Mutating a nanobody against a DUF3892 protein

The target was a DUF3892 domain-containing protein from Micromonosporaceae.

Target sequence: MSVTTRQDQMVDPTPATDKKNVESAVVEGRTLELRVGNINGVQHVWTRLTEPKPGDVIWIERTTDGGAHWKAFGKRTITAGGRNYTDALRTDPSDQVRMRAHTDLKDGDAYQTAPF

Starting nanobody, numbered sequentially rather than by an antibody scheme: DVQLVESGGGLVQPGGSLRLSCAASGRIFSSYNMGWFRQAPGKEREFIGAINRDTGKKYYALSEYGRFTISRDNSKNTLYLQMNSLRPEDTAVYYCAATRDSSMSMSDLYDYWGQGTLVTVSS

The two are predicted to dock like this:
């Protein structure tokens, strides 16, 4: 078990308030979304894929160095009737910390959004 | 020793189309994942998309999705970038690159780079 810093901790975004898309695109019949919302007063982002097929994979990537390196978080394989969104990461006001949504479609290609 | 050579850049009007080619050595083409990047003046190098060597699975950055398509011709060891509905903000030097890494969107993990081909979209 690795040690997780506070900014690496993920939380369930289901109870988030003020949810909206900051990036969104239709890809091969799905909609890949980078979602933003507030959890306990703190802004968070997560990946959602609407109209997925079972076997589609989603995750969120974060940079802390202005886009030079990206780390993947919250990888999830979507099952029939299962959750179609990742857990959420908190944002940071620094322009060095950005996030992007990512999907790898079971019977299709892979996609990433522009970073937020 | 040159391993990747881009071609097909030039001046094009907004709304136009252009196909870029990247001729690769057989060794690179058969052993590496290949991708396209671009860099506009004063901006960071930007991932466009890539193809996994083994599976043929494509990875796309969505800022250009629907307008740009990656393909390859294995008989010619050539990677292509088809660009449609071009806009002035697509003006950049376009680079072909090759990596052994599965993280195909990360430019610092690419081992080989072409010299680049300039695309200018004039308003």
């Amino acid at each position: 078990m690795s040690v997780t810093t506070r900014q690496d901790q993920m939380v369930d975004p289901t109870p988030a308030t003020d949810k909206k898309n900051v990036e969104s695109a239709v890809v091969e019949g799905r909609t890949l979304e980078l979602r933003v919302g507030n959890i306990n007063g703190v802004q968070h982002v997560w990946t959602r894929l609407t109209e997925p097929k079972p076997g589609d994979v989603i995750w969120i990537e974060r940079t802390t160095d202005g886009g030079a390196h990206w780390k993947a978080f919250g990888k999830r394989t979507i099952t029939a009737g299962g959750r179609n969104y990742t857990d959420a990461l908190r944002t940071d006001p620094s322009d060095q910390v950005r996030m992007r949504a990512h999907t790898d479609l079971k019977d299709g290609d892979a996609y990433q959004t522009a970073p937020f | 020793d040159v391993q990747l050579v881009e071609s097909g850049g030039g001046l094009v009007q907004p709304g136009g189309s252009l196909r870029l080619s990247c001729a690769a050595s057989g060794r690179i083409f058969s052993s590496y994942n290949m991708g396209w990047f671009r860099q506009a003046p004063g901006k960071e190098r930007e991932f466009i998309g890539a193809i996994n060597r083994d599976t043929g699975k494509k990875y796309y950055a969505l800022s250009e999705y629907g307008r740009f398509t990656i393909s390859r011709d294995n008989s010619k060891n050539t990677l292509y970038l088809q660009m449609n509905s071009l806009r002035p903000e697509d003006t950049a030097v376009y680079y072909c690159a090759a990596t052994r890494d599965s993280s195909m969107s990360m430019s610092d993990l690419y081992d080989y780079w072409g010299q680049g081909t300039l695309v200018t979209v004039s308003s």

Every structure and binding effect described here was computed, not measured.

The first variant, M106->V in the binder's CDR3, performed about as well as the starting design in silico. Methionine had rested against target W70, and valine did the same, so the smaller hydrophobic side chain appeared sufficient. With no clear gain, M106 stayed.

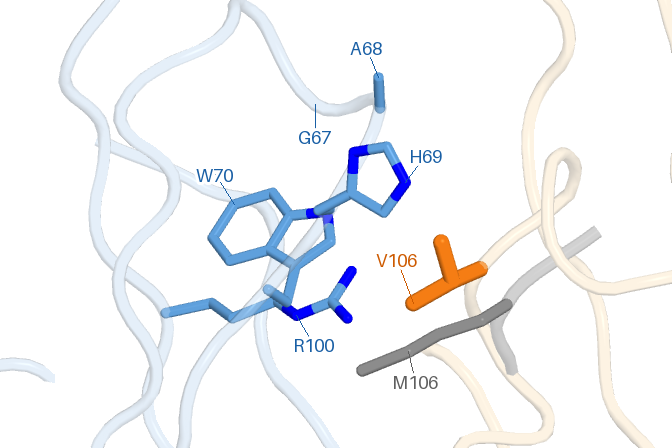
M106->V near target H69, W70 and R100, with the old side chain in gray, the new one in orange and target residues in blue. Each close-up shows one of several predicted models, with close polar atoms joined by dashes; the description keeps to bonds found in a majority of the models.

K57->N, in CDR2, was expected to reduce affinity sharply. The lysine had formed a salt bridge with target D104, lain against D109 and hydrogen bonded to the backbone of L105 and G108. With asparagine, the nanobody could not be placed on the target with confidence. A short, neutral amide probably could neither reach those partners nor complement the acidic patch.

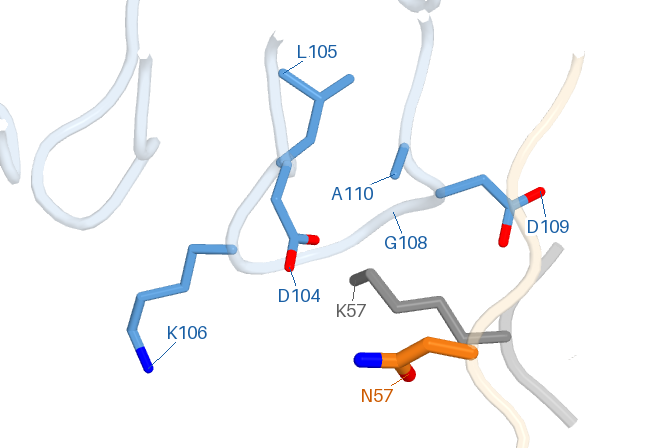
K57->N beside target D104, L105, G108 and D109.

Combining K57->Y with S105->T in CDR3 had a strongly negative predicted effect. Binder S105 had hydrogen bonded to target R100 and Q112, so both mutations altered polar contact sites. No reliable binding arrangement emerged, and this variant alone could not show which mutation was responsible.

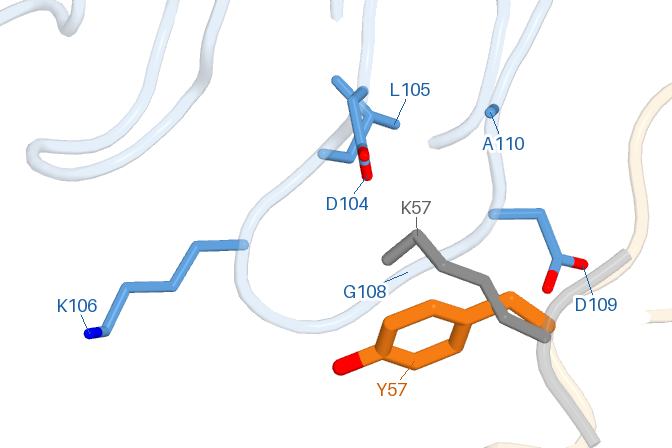
K57->Y, with the variant laid onto the earlier pose, near target D104, G108 and D109.

D108->S in CDR3 left predicted affinity essentially unchanged and was not kept. The aspartate had leaned on target H69 and hydrogen bonded to it, whereas serine only grazed A68 and H69. That hydrogen bond apparently contributed little in the starting design.

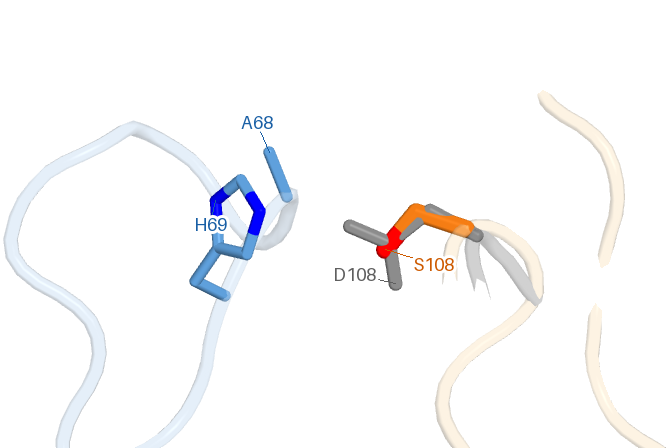
D108->S next to target A68 and H69.

The pair K57->I and K58->Y was far inferior to the start by the score. Binder K58 had contacted target D109 and shared a backbone hydrogen bond with A110. The variant gave no dependable complex, plausibly because two positive charges had been removed beside the target's D104 and D109.

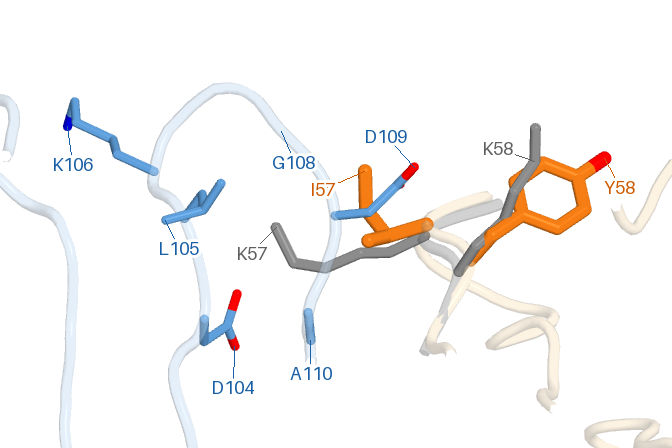
K57->I and K58->Y, laid onto the earlier pose, with target D104, D109 and A110.

K57->Y by itself underperformed badly in silico, again leaving the binding geometry uncertain. This mutation was therefore enough to cause a large loss without S105->T. Tyrosine offered length and a hydrogen-bonding group, but these did not seem to replace a flexible side chain with a charged tip.

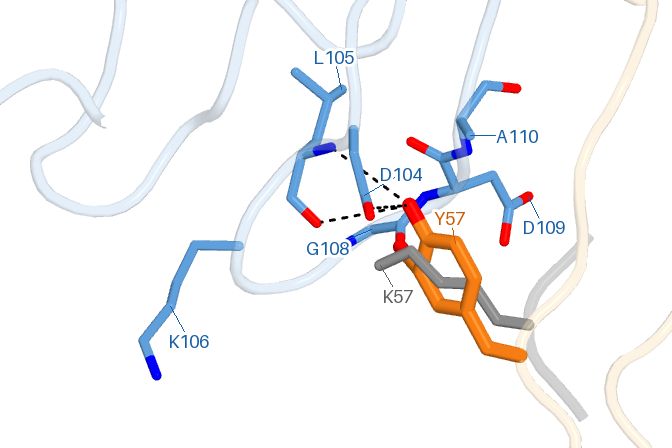
K57->Y among target D104, L105, G108 and D109.

For K57->V with M106->Y, the predicted effect was large and negative. No trustworthy pose showed whether the tyrosine could take over methionine's contact with target W70. Losing the lysine's salt bridge was the likelier cause, given the earlier variants, although the two mutations were not separated.

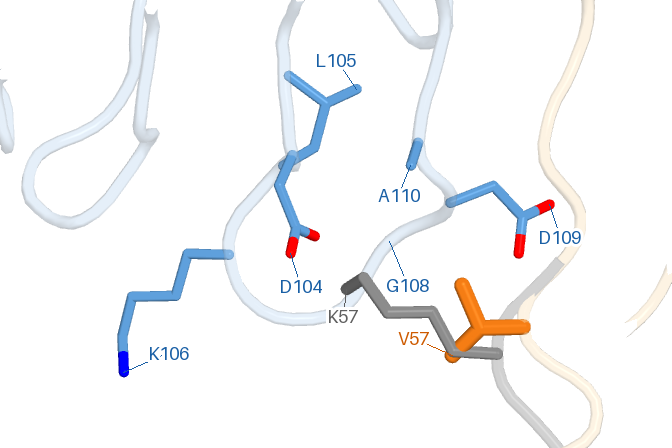
K57->V near target D104, L105 and D109.

K58->R with Y59->T, both in CDR2, was expected to enhance affinity. Arginine kept the backbone hydrogen bond to target A110 and added a salt bridge with D109, while threonine sat against A110 as tyrosine had. Binder Y60 also gained contact with target D109. Arginine's broad, charged end may have met that carboxylate better than lysine did, but the gain belonged to the pair. This became the best design so far.

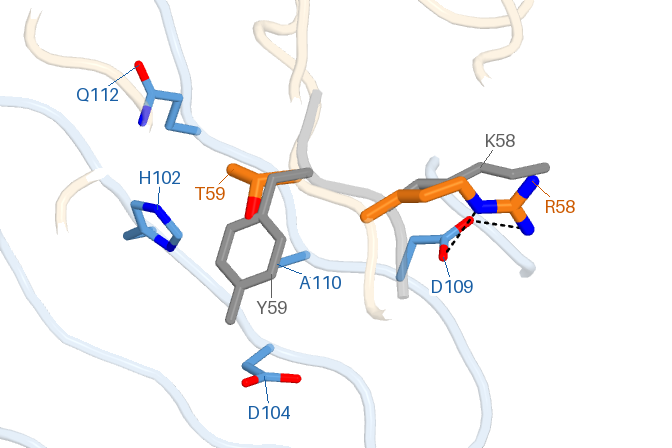
K58->R and Y59->T with target H102, D109 and A110.

From there, R58->M with T59->I was inferior by the score. Methionine preserved the backbone bond to target A110 but could not form the salt bridge with D109. Isoleucine added contact with target H102, yet the extra packing apparently did not make up for the lost charge pair. R58 and T59 stayed.

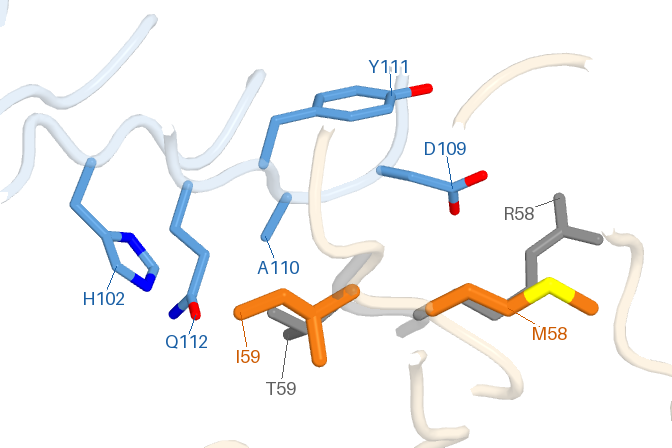
R58->M and T59->I beside target H102, D109 and A110.

S31->T in CDR1 together with L109->P in CDR3 outperformed the best design so far in silico. Binder position 31 had no consistent target contact before or after. Neither had the leucine, but proline settled against target A68 and H69, and the neighbouring contacts shifted. Binder S107 replaced S105 in hydrogen bonding to target R100, binder D108 bonded to the backbone of target W70, and binder M104 met target W59, while M106 lost its contacts. Proline's constrained backbone may have favored a different loop shape. Both mutations were carried forward.

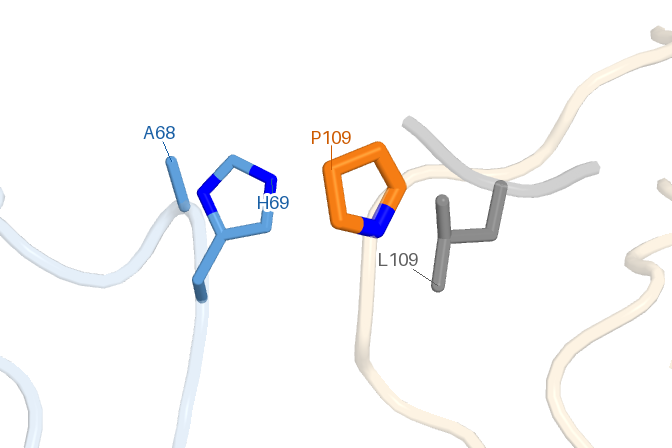
L109->P next to target A68 and H69.

P109->A then had a negative predicted effect. Alanine made no lasting contact with the target, and the shift reversed: binder M104, S107 and D108 lost their new interactions, while S105 and M106 regained their old ones. Because T31 was still present, this pointed to proline as the source of the rearrangement, and P109 was retained.

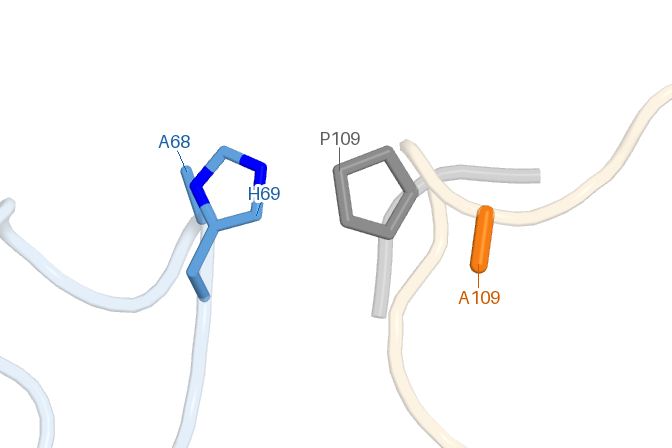
P109->A beside target A68 and H69.

S107->T in CDR3 was about level with the best design so far by the score. Threonine gave up the hydrogen bond to target R100 and only brushed A68 and W70. That bond thus seemed dispensable, at least with another small hydroxyl-bearing residue in place. Serine stayed.

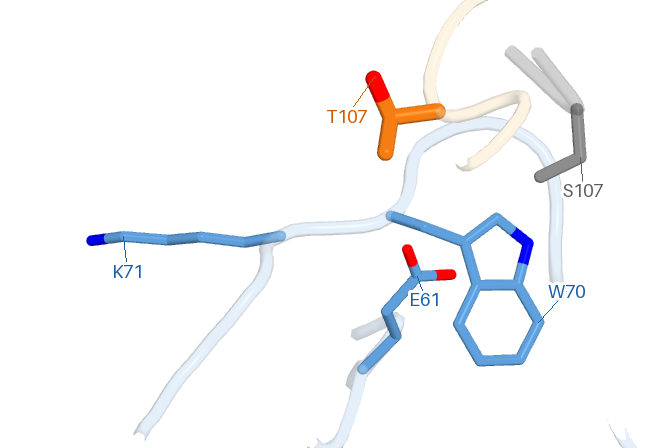
S107->T, with the old binder laid onto the new pose, near target E61, W70 and K71.

K57->D with R58->G was expected to reduce affinity greatly. The mutations removed the side chains that had formed salt bridges with target D104 and D109, and no convincing complex was obtained. Repulsion from the new aspartate probably contributed, and glycine may have loosened the backbone that paired with target A110.

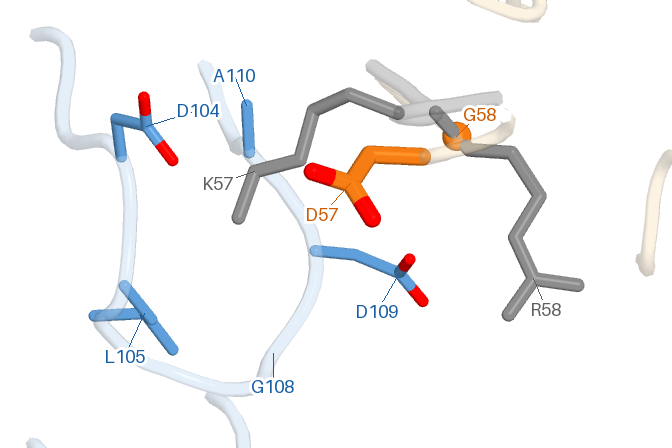
K57->D and R58->G, laid onto the earlier pose, with target D104, D109 and A110.

M104->E in CDR3 was superior by the score. Methionine had touched target W59 and D104, whereas glutamate lay along target K71 and hydrogen bonded to the backbone of A72. Binder S105 also recovered its bond to target R100, and binder D108 gained contact with target H69. A carboxylate able to accept a backbone hydrogen bond seemed to suit this spot, perhaps helped by the nearby lysine, though no salt bridge was seen. This variant became the best design so far.

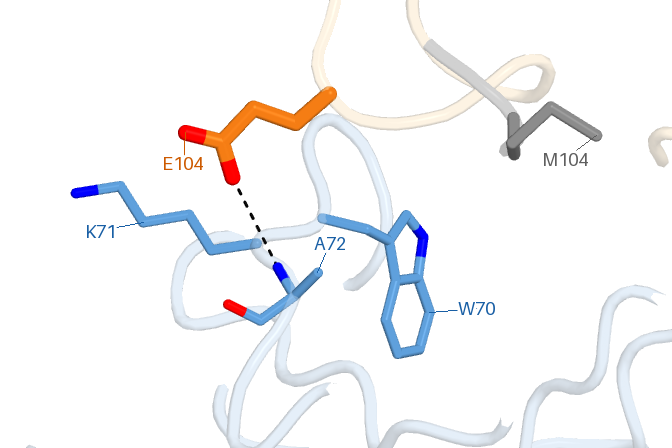
M104->E, with the old binder laid onto the new pose, alongside target W70, K71 and A72.

R58->K with D108->T underperformed that design by a wide margin in silico. Lysine kept the backbone bond to target A110 but lost the salt bridge with D109, suggesting that positive charge alone did not secure that pairing. Threonine lost the aspartate's contact with target H69 and its bond to the W70 backbone. The binder's framework also lost interactions with target V26 and V27. Either mutation, or both, could have caused the drop.

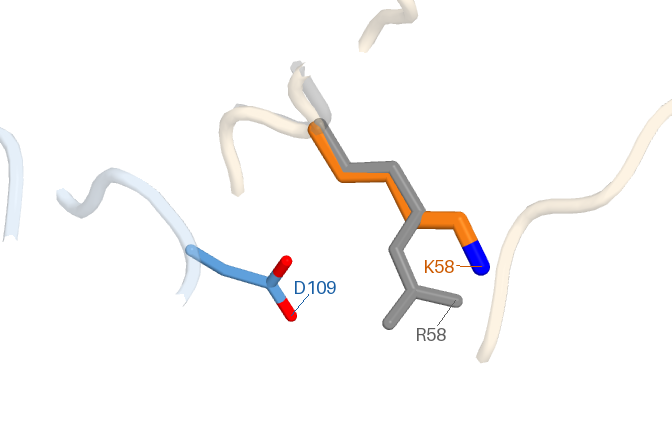
R58->K beside target D109.

The predicted effect of S107->G was strongly negative. Glycine made only glancing contact with target W70, R100 and Q112, and binder E104 and D108 came away from target K71 and H69, respectively. The missing hydrogen bond to R100 was an incomplete explanation, since threonine had lost it without penalty in the previous background. More likely, glycine made the loop too flexible to hold its neighbours in place.

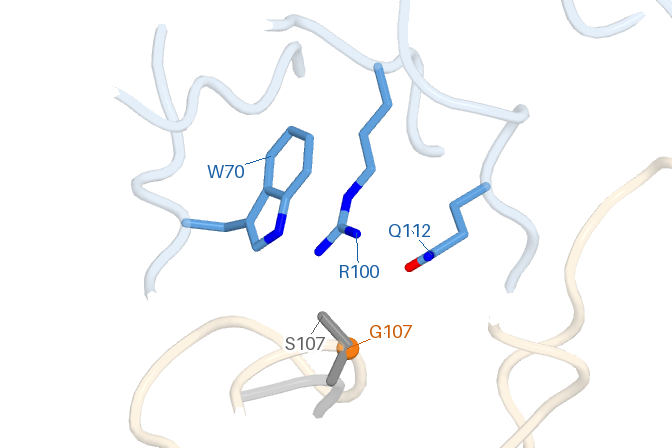
S107->G near target W70, R100 and Q112.

S107->W with P109->V was far inferior by the score. Tryptophan found no stable target contact in place of serine's bond to R100, although valine still met target H69 as proline had. Binder L62 and Y65 lost contacts with target V27 and V26. Added bulk, loss of proline's constraint or both may have changed how the nanobody sat.

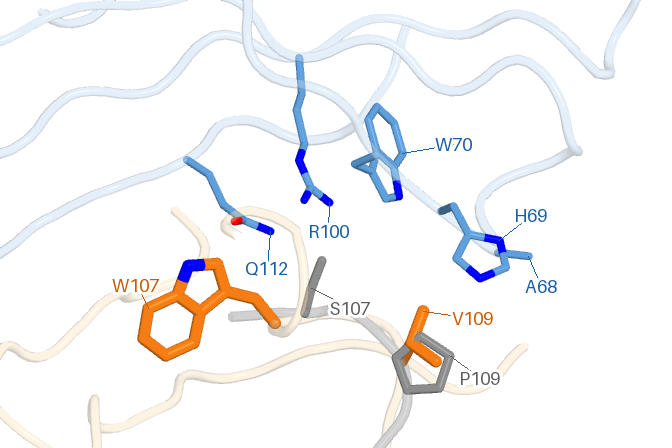
S107->W and P109->V with target A68, H69, W70 and R100.

S107->F alone was expected to reduce affinity substantially. The ring did rest against target W70, but the bond to R100 disappeared, as did the binder's contacts from E104 to target K71, L62 to target V27 and Y65 to the target V26 backbone. Accommodating a large aromatic group here seemed to disturb the wider interface.

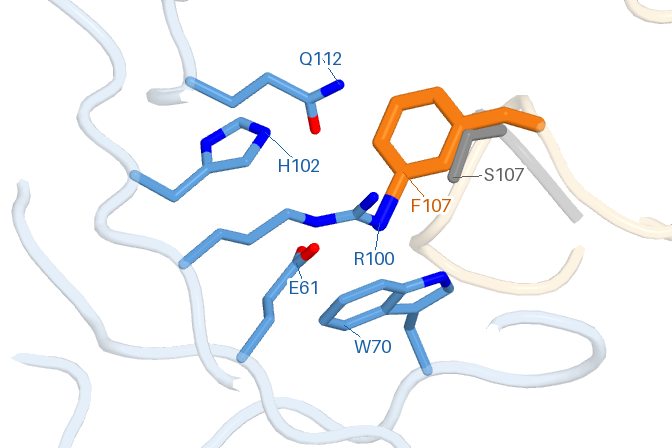
S107->F among target W70, R100, H102 and Q112.

E104->T with D108->S underperformed in silico. Threonine lost glutamate's interactions with target K71 and A72 and scarcely reached W70. Serine hydrogen bonded to the target backbone at A68 instead of W70. D108->S had been neutral in the starting design, but that was before CDR3 rearranged, so the loss could not be assigned to E104->T alone.

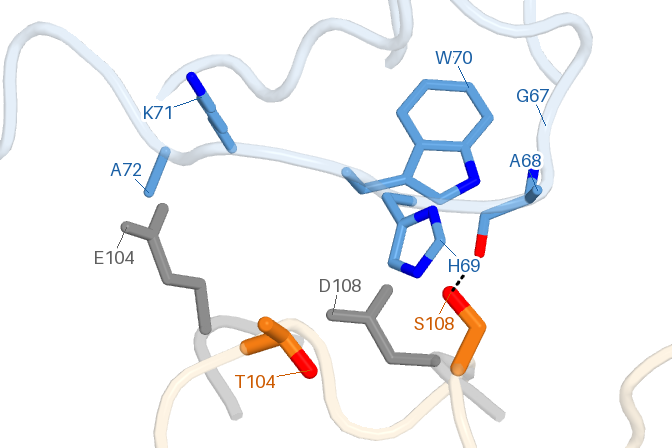
E104->T and D108->S along target A68, H69, W70, K71 and A72.

The best design overall was the one obtained with M104->E, which also carried S31->T, K58->R, Y59->T and L109->P. It far outperformed the starting nanobody in silico, and its interface was predicted with confidence.

Final sequence: DVQLVESGGGLVQPGGSLRLSCAASGRIFSTYNMGWFRQAPGKEREFIGAINRDTGKRTYALSEYGRFTISRDNSKNTLYLQMNSLRPEDTAVYYCAATRDSSESMSDPYDYWGQGTLVTVSS

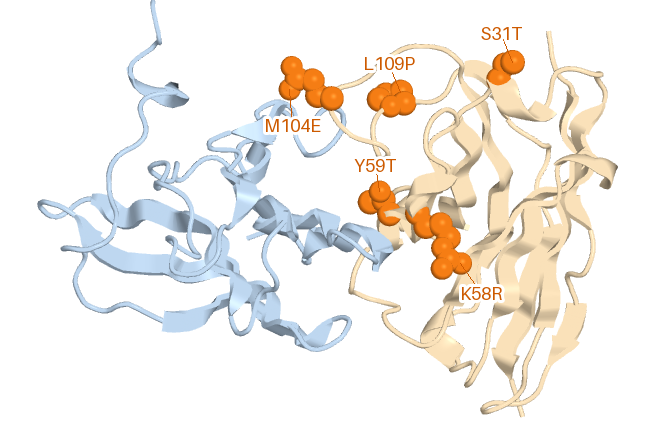
The whole final complex, with the target in pale blue, the binder in pale orange and side chains that differ from the start as orange spheres.

The predictions favored a binder that paired its backbone with the target strand at A110 and Q112, through binder positions 58, 60 and 62. Framework residues Y60, L62 and Y65 covered the largely hydrophobic surface around target V27 and Y111, although they were never mutated. Beside them, the target's acidic D104 and D109 were best matched by lysine at binder position 57 and arginine at 58. Every variant that replaced K57 fared far worse.

In CDR3, the predictions favored glutamate at 104 to meet target K71 and A72, a small hydroxyl-bearing residue at 107, and proline at 109 against target H69. Aspartate at 108 also appeared preferable once the loop had rearranged, though that evidence came from double mutations. The changes to avoid were removing or reversing the positive charges in CDR2, and placing glycine or a bulky aromatic residue at 107.